Interviewer: The target is a KTSC domain-containing protein from Gammaproteobacteria: MNMIPVRSSAIRAIGYDTDTNQLGIQFTSHSTIYTFYNVPFRVFNELMAAPSKGNYYHAYIEGNYKG

The starting nanobody, numbered sequentially along the chain, is: QVQLVESGGGLVQPGGSLRLSCVASGFTSSPYTYYLNGWFRQAPGKEREGLSRIISTSSGYTSYSDSVKGRFTISRDNAKNTVYLQMNSLKPEDTAVYYCARIEYSLKLGTETVYWGQGTQVTVSS

Designer: All structures and outcomes here are computed predictions, with no experimental test behind them.

Interviewer: The first trial is Y34A, in the binder's CDR1. What happens?

Designer: It is expected to be a stronger binder. The tyrosine lies against the target's helical residues F41, F44 and N45, while alanine keeps the F41 contact. Meanwhile CDR2 engages, with binder S56 hydrogen bonding to target N45 and binder T57 meeting F41. Removing the bulky ring probably lets the loops settle against the helix. This variant becomes the parent sequence.

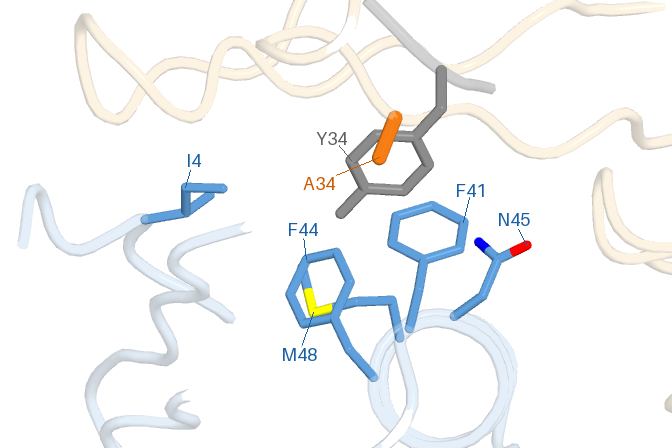
Y34A near target I4, F41, F44, N45 and M48, with the old side chain gray, the new one orange and target residues blue. In every panel, a dashed line is a polar contact in that particular model; a bond that most other predictions lack is treated as absent in the text.

Interviewer: What about P31L/L36D, both in CDR1?

Designer: A much weaker binder is expected. In the parent, the P31 backbone hydrogen bonds to target T18, and L36 rests on target A49. The variant has no reliable predicted placement. Burying a charged aspartate against alanine's methyl group could be costly, and losing proline could loosen the loop, but the effects cannot be separated.

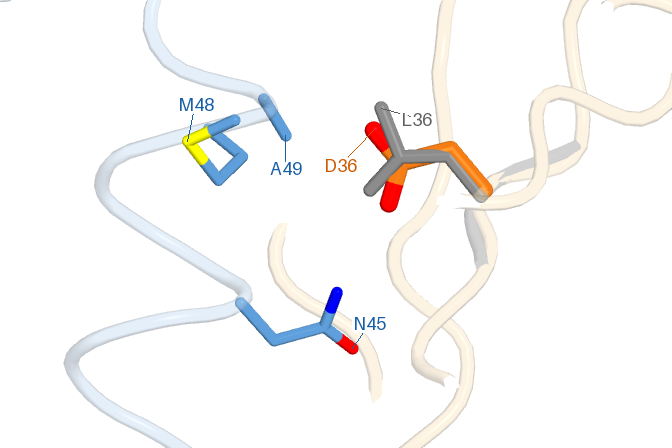
L36D overlaid on the parent pose, with target N45, M48 and A49.

Interviewer: How does Y61K/Y105L fare, changing CDR2 and CDR3?

Designer: That pair is expected to make a far weaker binder. Binder Y61 covers target E46, A49 and A50, and Y105 sits against target I4 and M48. With both rings gone, no convincing complex emerges. Lysine might seem a good partner for E46, but it probably replaces a broad aromatic surface poorly, and the shorter leucine may also contribute.

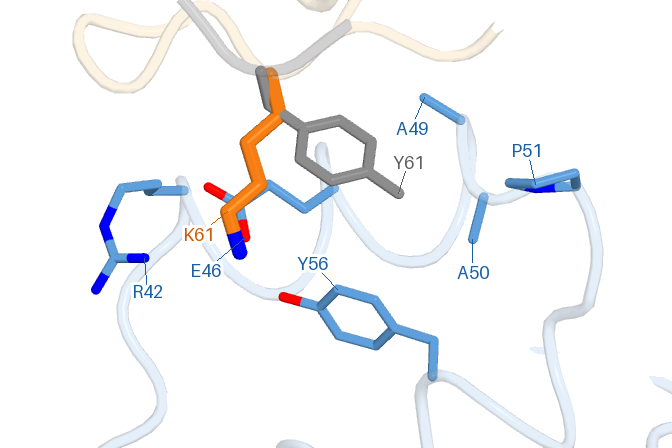
Y61K overlaid on the parent pose, with target R42, E46, A49, A50, P51 and Y56.

Interviewer: And Y35S, in CDR1?

Designer: It is expected to be about as strong a binder as the parent sequence, which stays. Y35 bonds to target N45 through its backbone, whereas serine only grazes it. Binder S56 also loses its bonds to N45, while A34 gains contact with target F44. Neither this ring nor those hydrogen bonds appear essential.

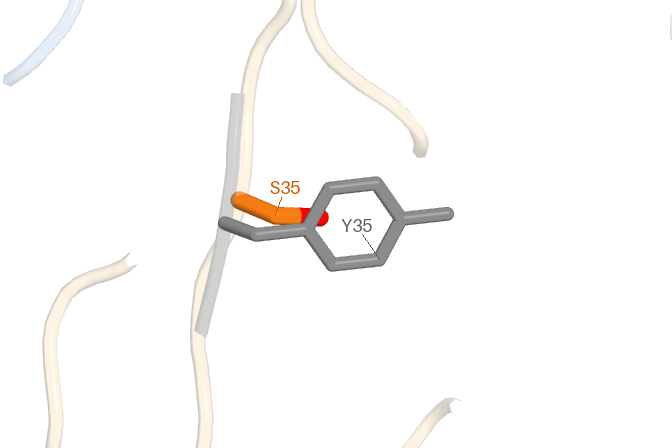
Y35S, with no target residue close enough to be drawn.

Interviewer: What comes of T57I/L107P, in CDR2 and CDR3?

Designer: The expectation is a much weaker binder. T57 touches target F41, while L107 nestles against target Y16 and F44 and makes a backbone hydrogen bond to target N2. The variant's position is uncertain. Proline lacks both leucine's reach and a backbone NH, so it could disturb either interaction, though T57I may share the blame.

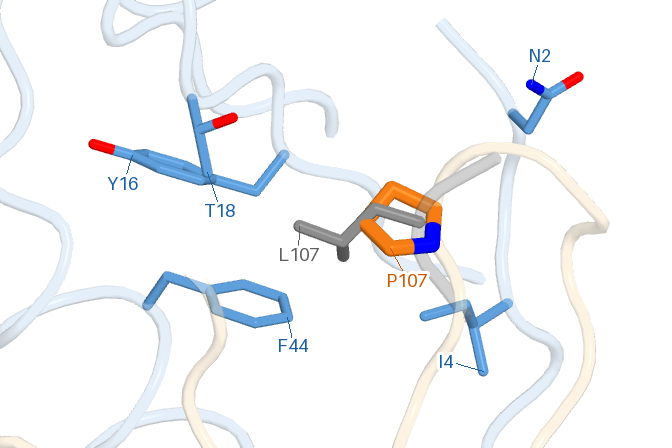
L107P overlaid on the parent pose, with target N2, I4, Y16, T18 and F44.

Interviewer: What does Y61A do on its own?

Designer: This single replacement is expected to give a far weaker binder, with no dependable binding geometry. A methyl group cannot span target E46, A49 and A50 as the tyrosine does. Since nothing else changes, the trial singles out the binder's Y61 side chain as important, probably for covering the end of that helix.

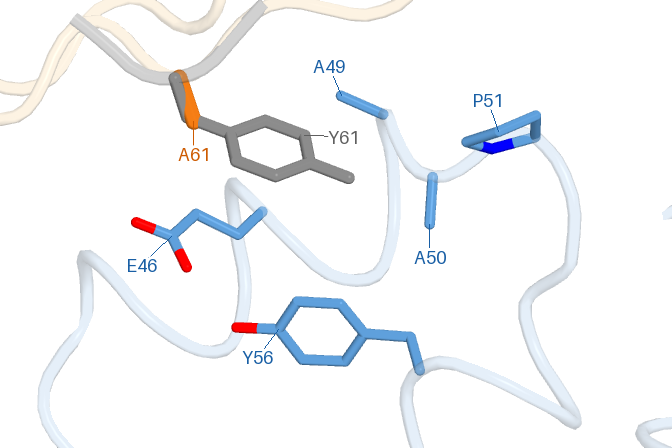
Y61A overlaid on the parent pose, with target E46, A49, A50, P51 and Y56.

Interviewer: How about L36M, in CDR1?

Designer: Neither a stronger nor a weaker binder is expected, so leucine stays. Methionine keeps the contact with target A49 and also reaches M48. Elsewhere, binder L107 picks up target F41, and S56 gives up its bonds to target N45. The site seems to accept another flexible nonpolar side chain without rewarding the extra reach.

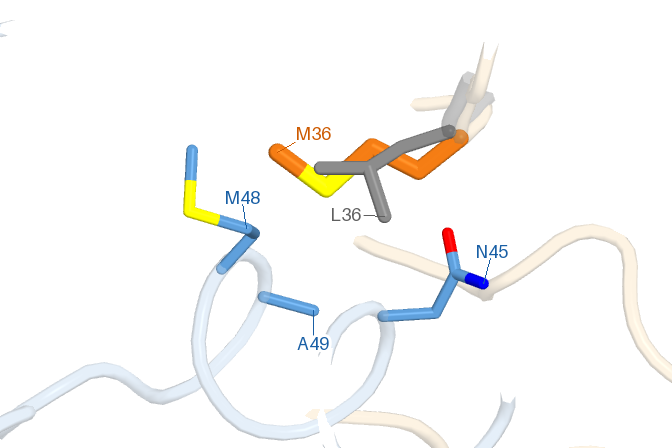
L36M beside target N45, M48 and A49.

Interviewer: What is the prediction for Y61Q/L107V?

Designer: It is expected to be a much weaker binder, and it cannot be placed with confidence. Glutamine removes the ring lying over target E46, A49 and A50, and valine shortens the side chain reaching target Y16 and F44. Given Y61A, losing the ring might suffice, so valine's own effect remains unknown.

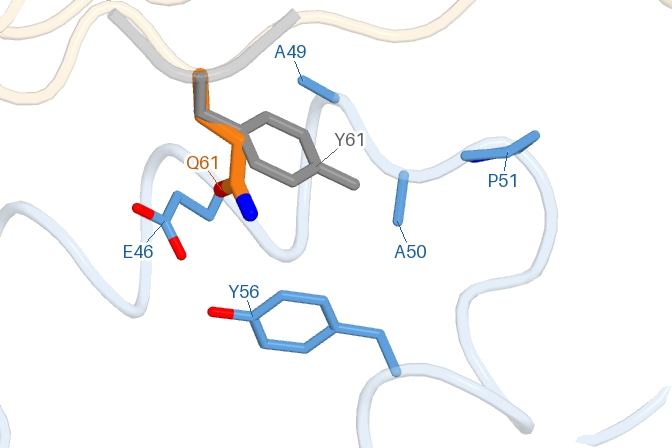
Y61Q overlaid on the parent pose, with target E46, A49, A50, P51 and Y56.

Interviewer: And I55D/S106G, in CDR2 and CDR3?

Designer: Together they are expected to yield a far weaker binder. I55 lies against target N45 and E46, while S106 only brushes target I4. No trustworthy arrangement is found for the variant. Aspartate would put a negative charge beside E46, and glycine could make CDR3 too flexible. Either might be responsible.

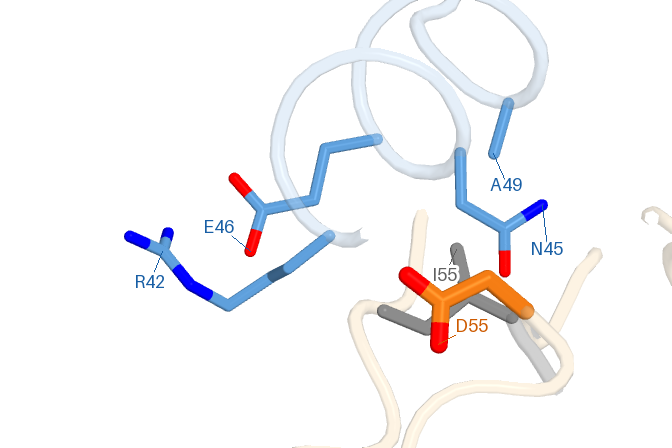
I55D overlaid on the parent pose, with target R42, N45, E46 and A49.

Interviewer: What about S56N/T111M, in those same loops?

Designer: A much weaker binder is expected, without a well-defined complex. In the parent, S56 hydrogen bonds to target N45, and T111 skims target I4. Other variants lose the S56 bonds harmlessly, so that loss alone is a poor explanation. The larger side chains may crowd their loops, but the cause is unresolved.

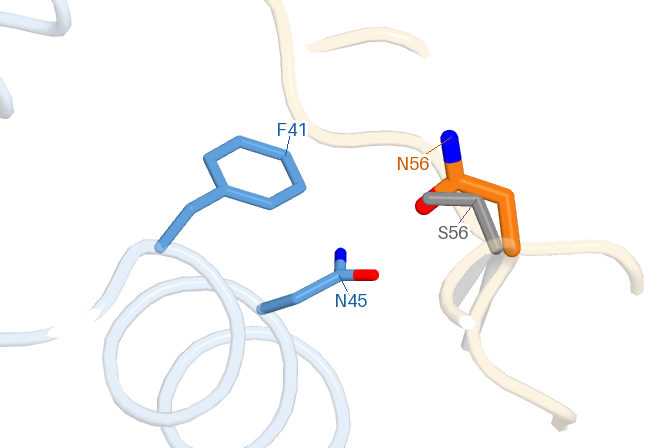
S56N overlaid on the parent pose, with target F41 and N45.

Interviewer: How does S106D, in CDR3, compare?

Designer: It is expected to be a much stronger binder. Like serine, the aspartate hardly reaches target I4. Binder L107 gains contact with target F41, while T57 loses it and S56 loses its bonds to target N45. These contacts do not explain so large a gain. Aspartate might favor a useful loop shape or improve longer-range electrostatics. S106D joins Y34A in the parent sequence.

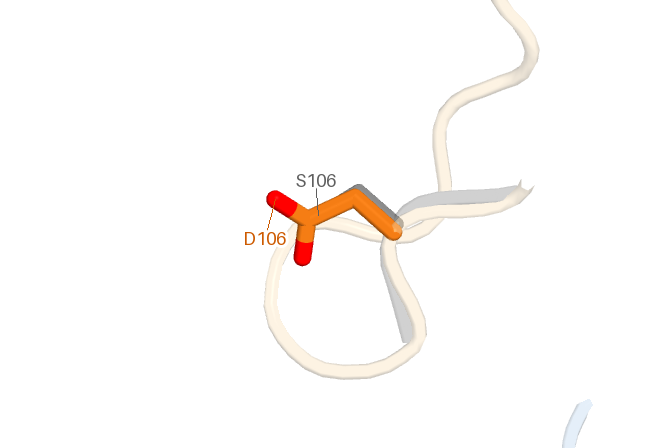
S106D, with no target residue close enough to be drawn.

Interviewer: What follows from P31Q/I55Q, in CDR1 and CDR2?

Designer: That variant is expected to be a far weaker binder, and its docking is unreliable. The parent's P31 backbone bonds to target T18, and I55 presses against target N45 and E46. Flexible, polar glutamine offers neither proline's rigidity nor isoleucine's compact nonpolar surface, and either loss could matter.

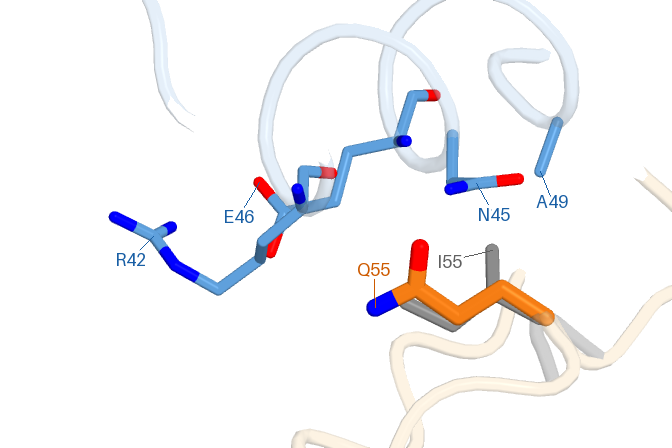
I55Q beside target R42, N45, E46 and A49.

Interviewer: And I55F/G110P, in CDR2 and CDR3?

Designer: The result is expected to be a much weaker binder, with no clear placement on the target. Phenylalanine keeps position 55 nonpolar but may be too large against target N45 and E46. G110 lightly touches the target's N-terminal stretch from N2 to P5, where proline would constrain the binder's backbone. This pair alone cannot distinguish those explanations.

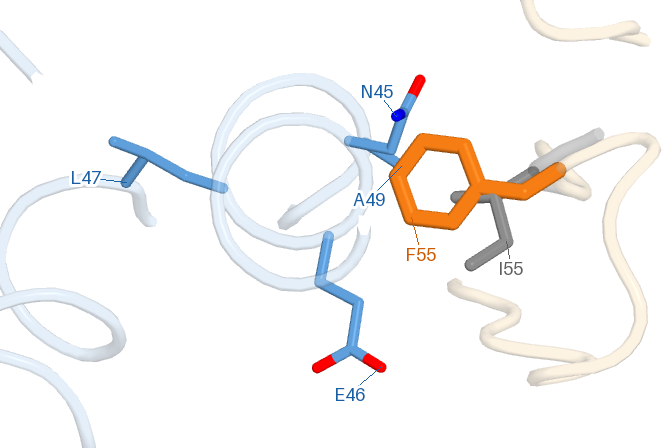
I55F overlaid on the parent pose, with target N45, E46, L47 and A49.

Interviewer: What does G110I do alone?

Designer: A far weaker binder is expected. Glycine skirts target N2, M3, I4 and P5, but with isoleucine no credible complex is predicted. Even a residue with faint contacts can matter, perhaps because having no side chain leaves room for the target or permits an unusual turn.

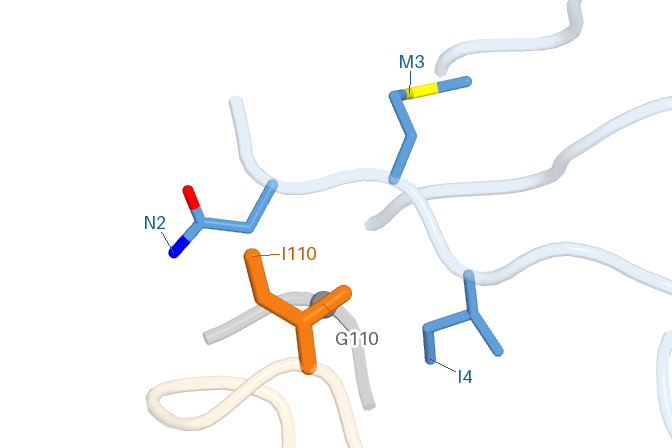
G110I beside target N2, M3 and I4.

Interviewer: How does A34L/K108Q fare, in CDR1 and CDR3?

Designer: It is expected to be a much weaker binder. Leucine adds target N45 to alanine's contacts with F41 and F44, and Q108 keeps the backbone bond to target N2. Binder T57 regains target F41, but P31 and S59 lose their hydrogen bonds to target T18 and E46, respectively, and L107 leaves target Y16. Bulk at 34 may shift the binder, which would fit Y34A, although K108Q is not ruled out.

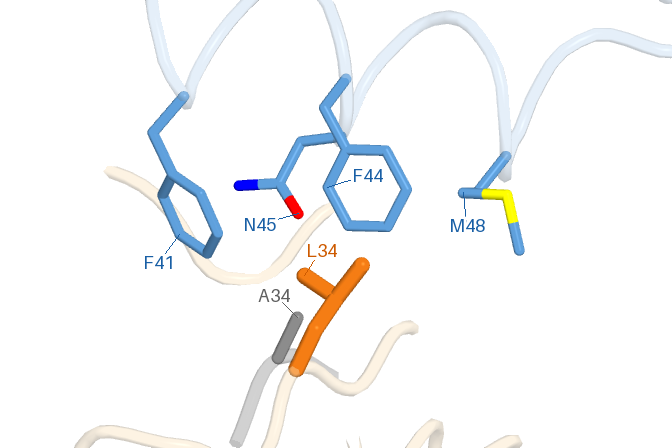
A34L beside target F41, F44, N45 and M48.

Interviewer: What about I55V/K108L, in CDR2 and CDR3?

Designer: This pair is expected to make a stronger binder. Valine retains the contacts with target N45 and E46, and leucine retains the backbone bond to target N2. Binder Y32 now rests against target D19 and hydrogen bonds to it, T57 meets target N45, and L107 loses target F41. A smaller residue at 55 may improve the seating, but neither replacement can take sole credit. Both enter the parent sequence.

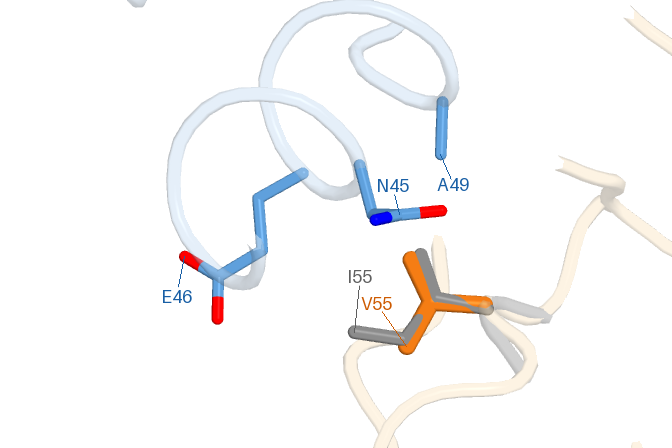
I55V beside target N45, E46 and A49.

Interviewer: What happens with G110P on this parent?

Designer: The expectation is a far weaker binder. Proline turns glycine's glancing contacts into closer packing with target N2, M3 and I4, and binder Y35 and S56 gain hydrogen bonds to target N45. However, L107 loses target Y16. The added contacts may come at the cost of how CDR3 fits.

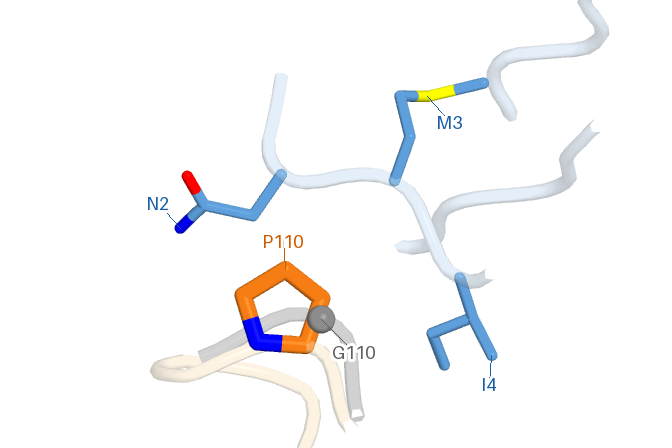
G110P beside target N2, M3 and I4.

Interviewer: And G110S?

Designer: It too is expected to be a much weaker binder. Unlike glycine, serine sits firmly against target N2 and M3 and hydrogen bonds to their backbone, yet binder L107 again loses target Y16. Together with isoleucine and proline, this suggests that even a small side chain here disturbs the loop's fit.

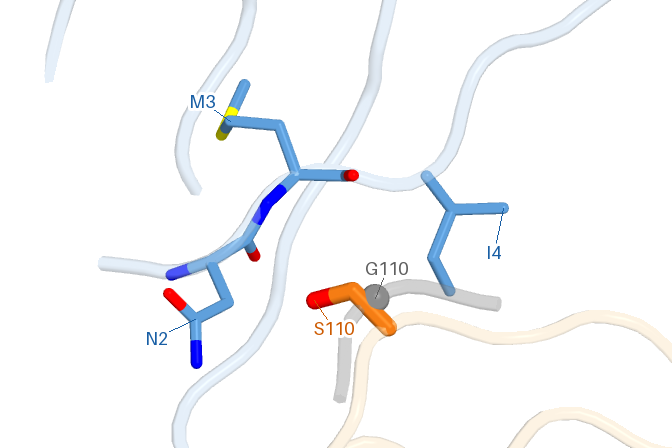
G110S beside target N2, M3 and I4.

Interviewer: Which design is best overall?

Designer: Y34A/I55V/S106D/K108L has a confidently modelled interface and is expected to be a much stronger binder than the start. Its sequence is: QVQLVESGGGLVQPGGSLRLSCVASGFTSSPYTAYLNGWFRQAPGKEREGLSRIVSTSSGYTSYSDSVKGRFTISRDNAKNTVYLQMNSLKPEDTAVYYCARIEYDLLLGTETVYWGQGTQVTVSS

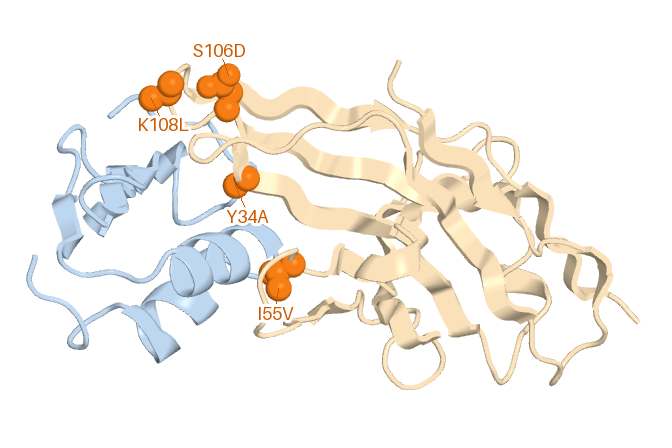
The whole final complex, with the target pale blue, the binder pale orange and side chains that differ from the start as orange spheres.

Interviewer: What does this target want from a binder?

Designer: The predictions favor close, largely nonpolar coverage of the target helix from F41 to A49 and its surroundings. Binder Y61 has the clearest support, with its ring over target E46, A49, A50 and Y56. Leucine or methionine at binder position 36 suits target M48 and A49. Binder Y105 covers target I4 and M48, and L107 covers target Y16 and F44, although neither is varied alone.

Polar contacts surround that patch: binder P31 and Y32 bond to target T18 and D19, binder S59 and S63 to target E46 and the A49 backbone, and the binder's 108 backbone to target N2. Binder E112 forms a salt bridge with target R7.

In the binder, the predictions also favor a small alanine at 34, aspartate at 106, glycine at 110, and valine at 55 paired with leucine at 108. They argue against removing the ring at 61, adding bulk at 34 or placing a side chain at 110, even one that adds contacts. Paired replacements suggest, less firmly, avoiding aspartate at 36, polar or bulky residues at 55, and proline or valine at 107.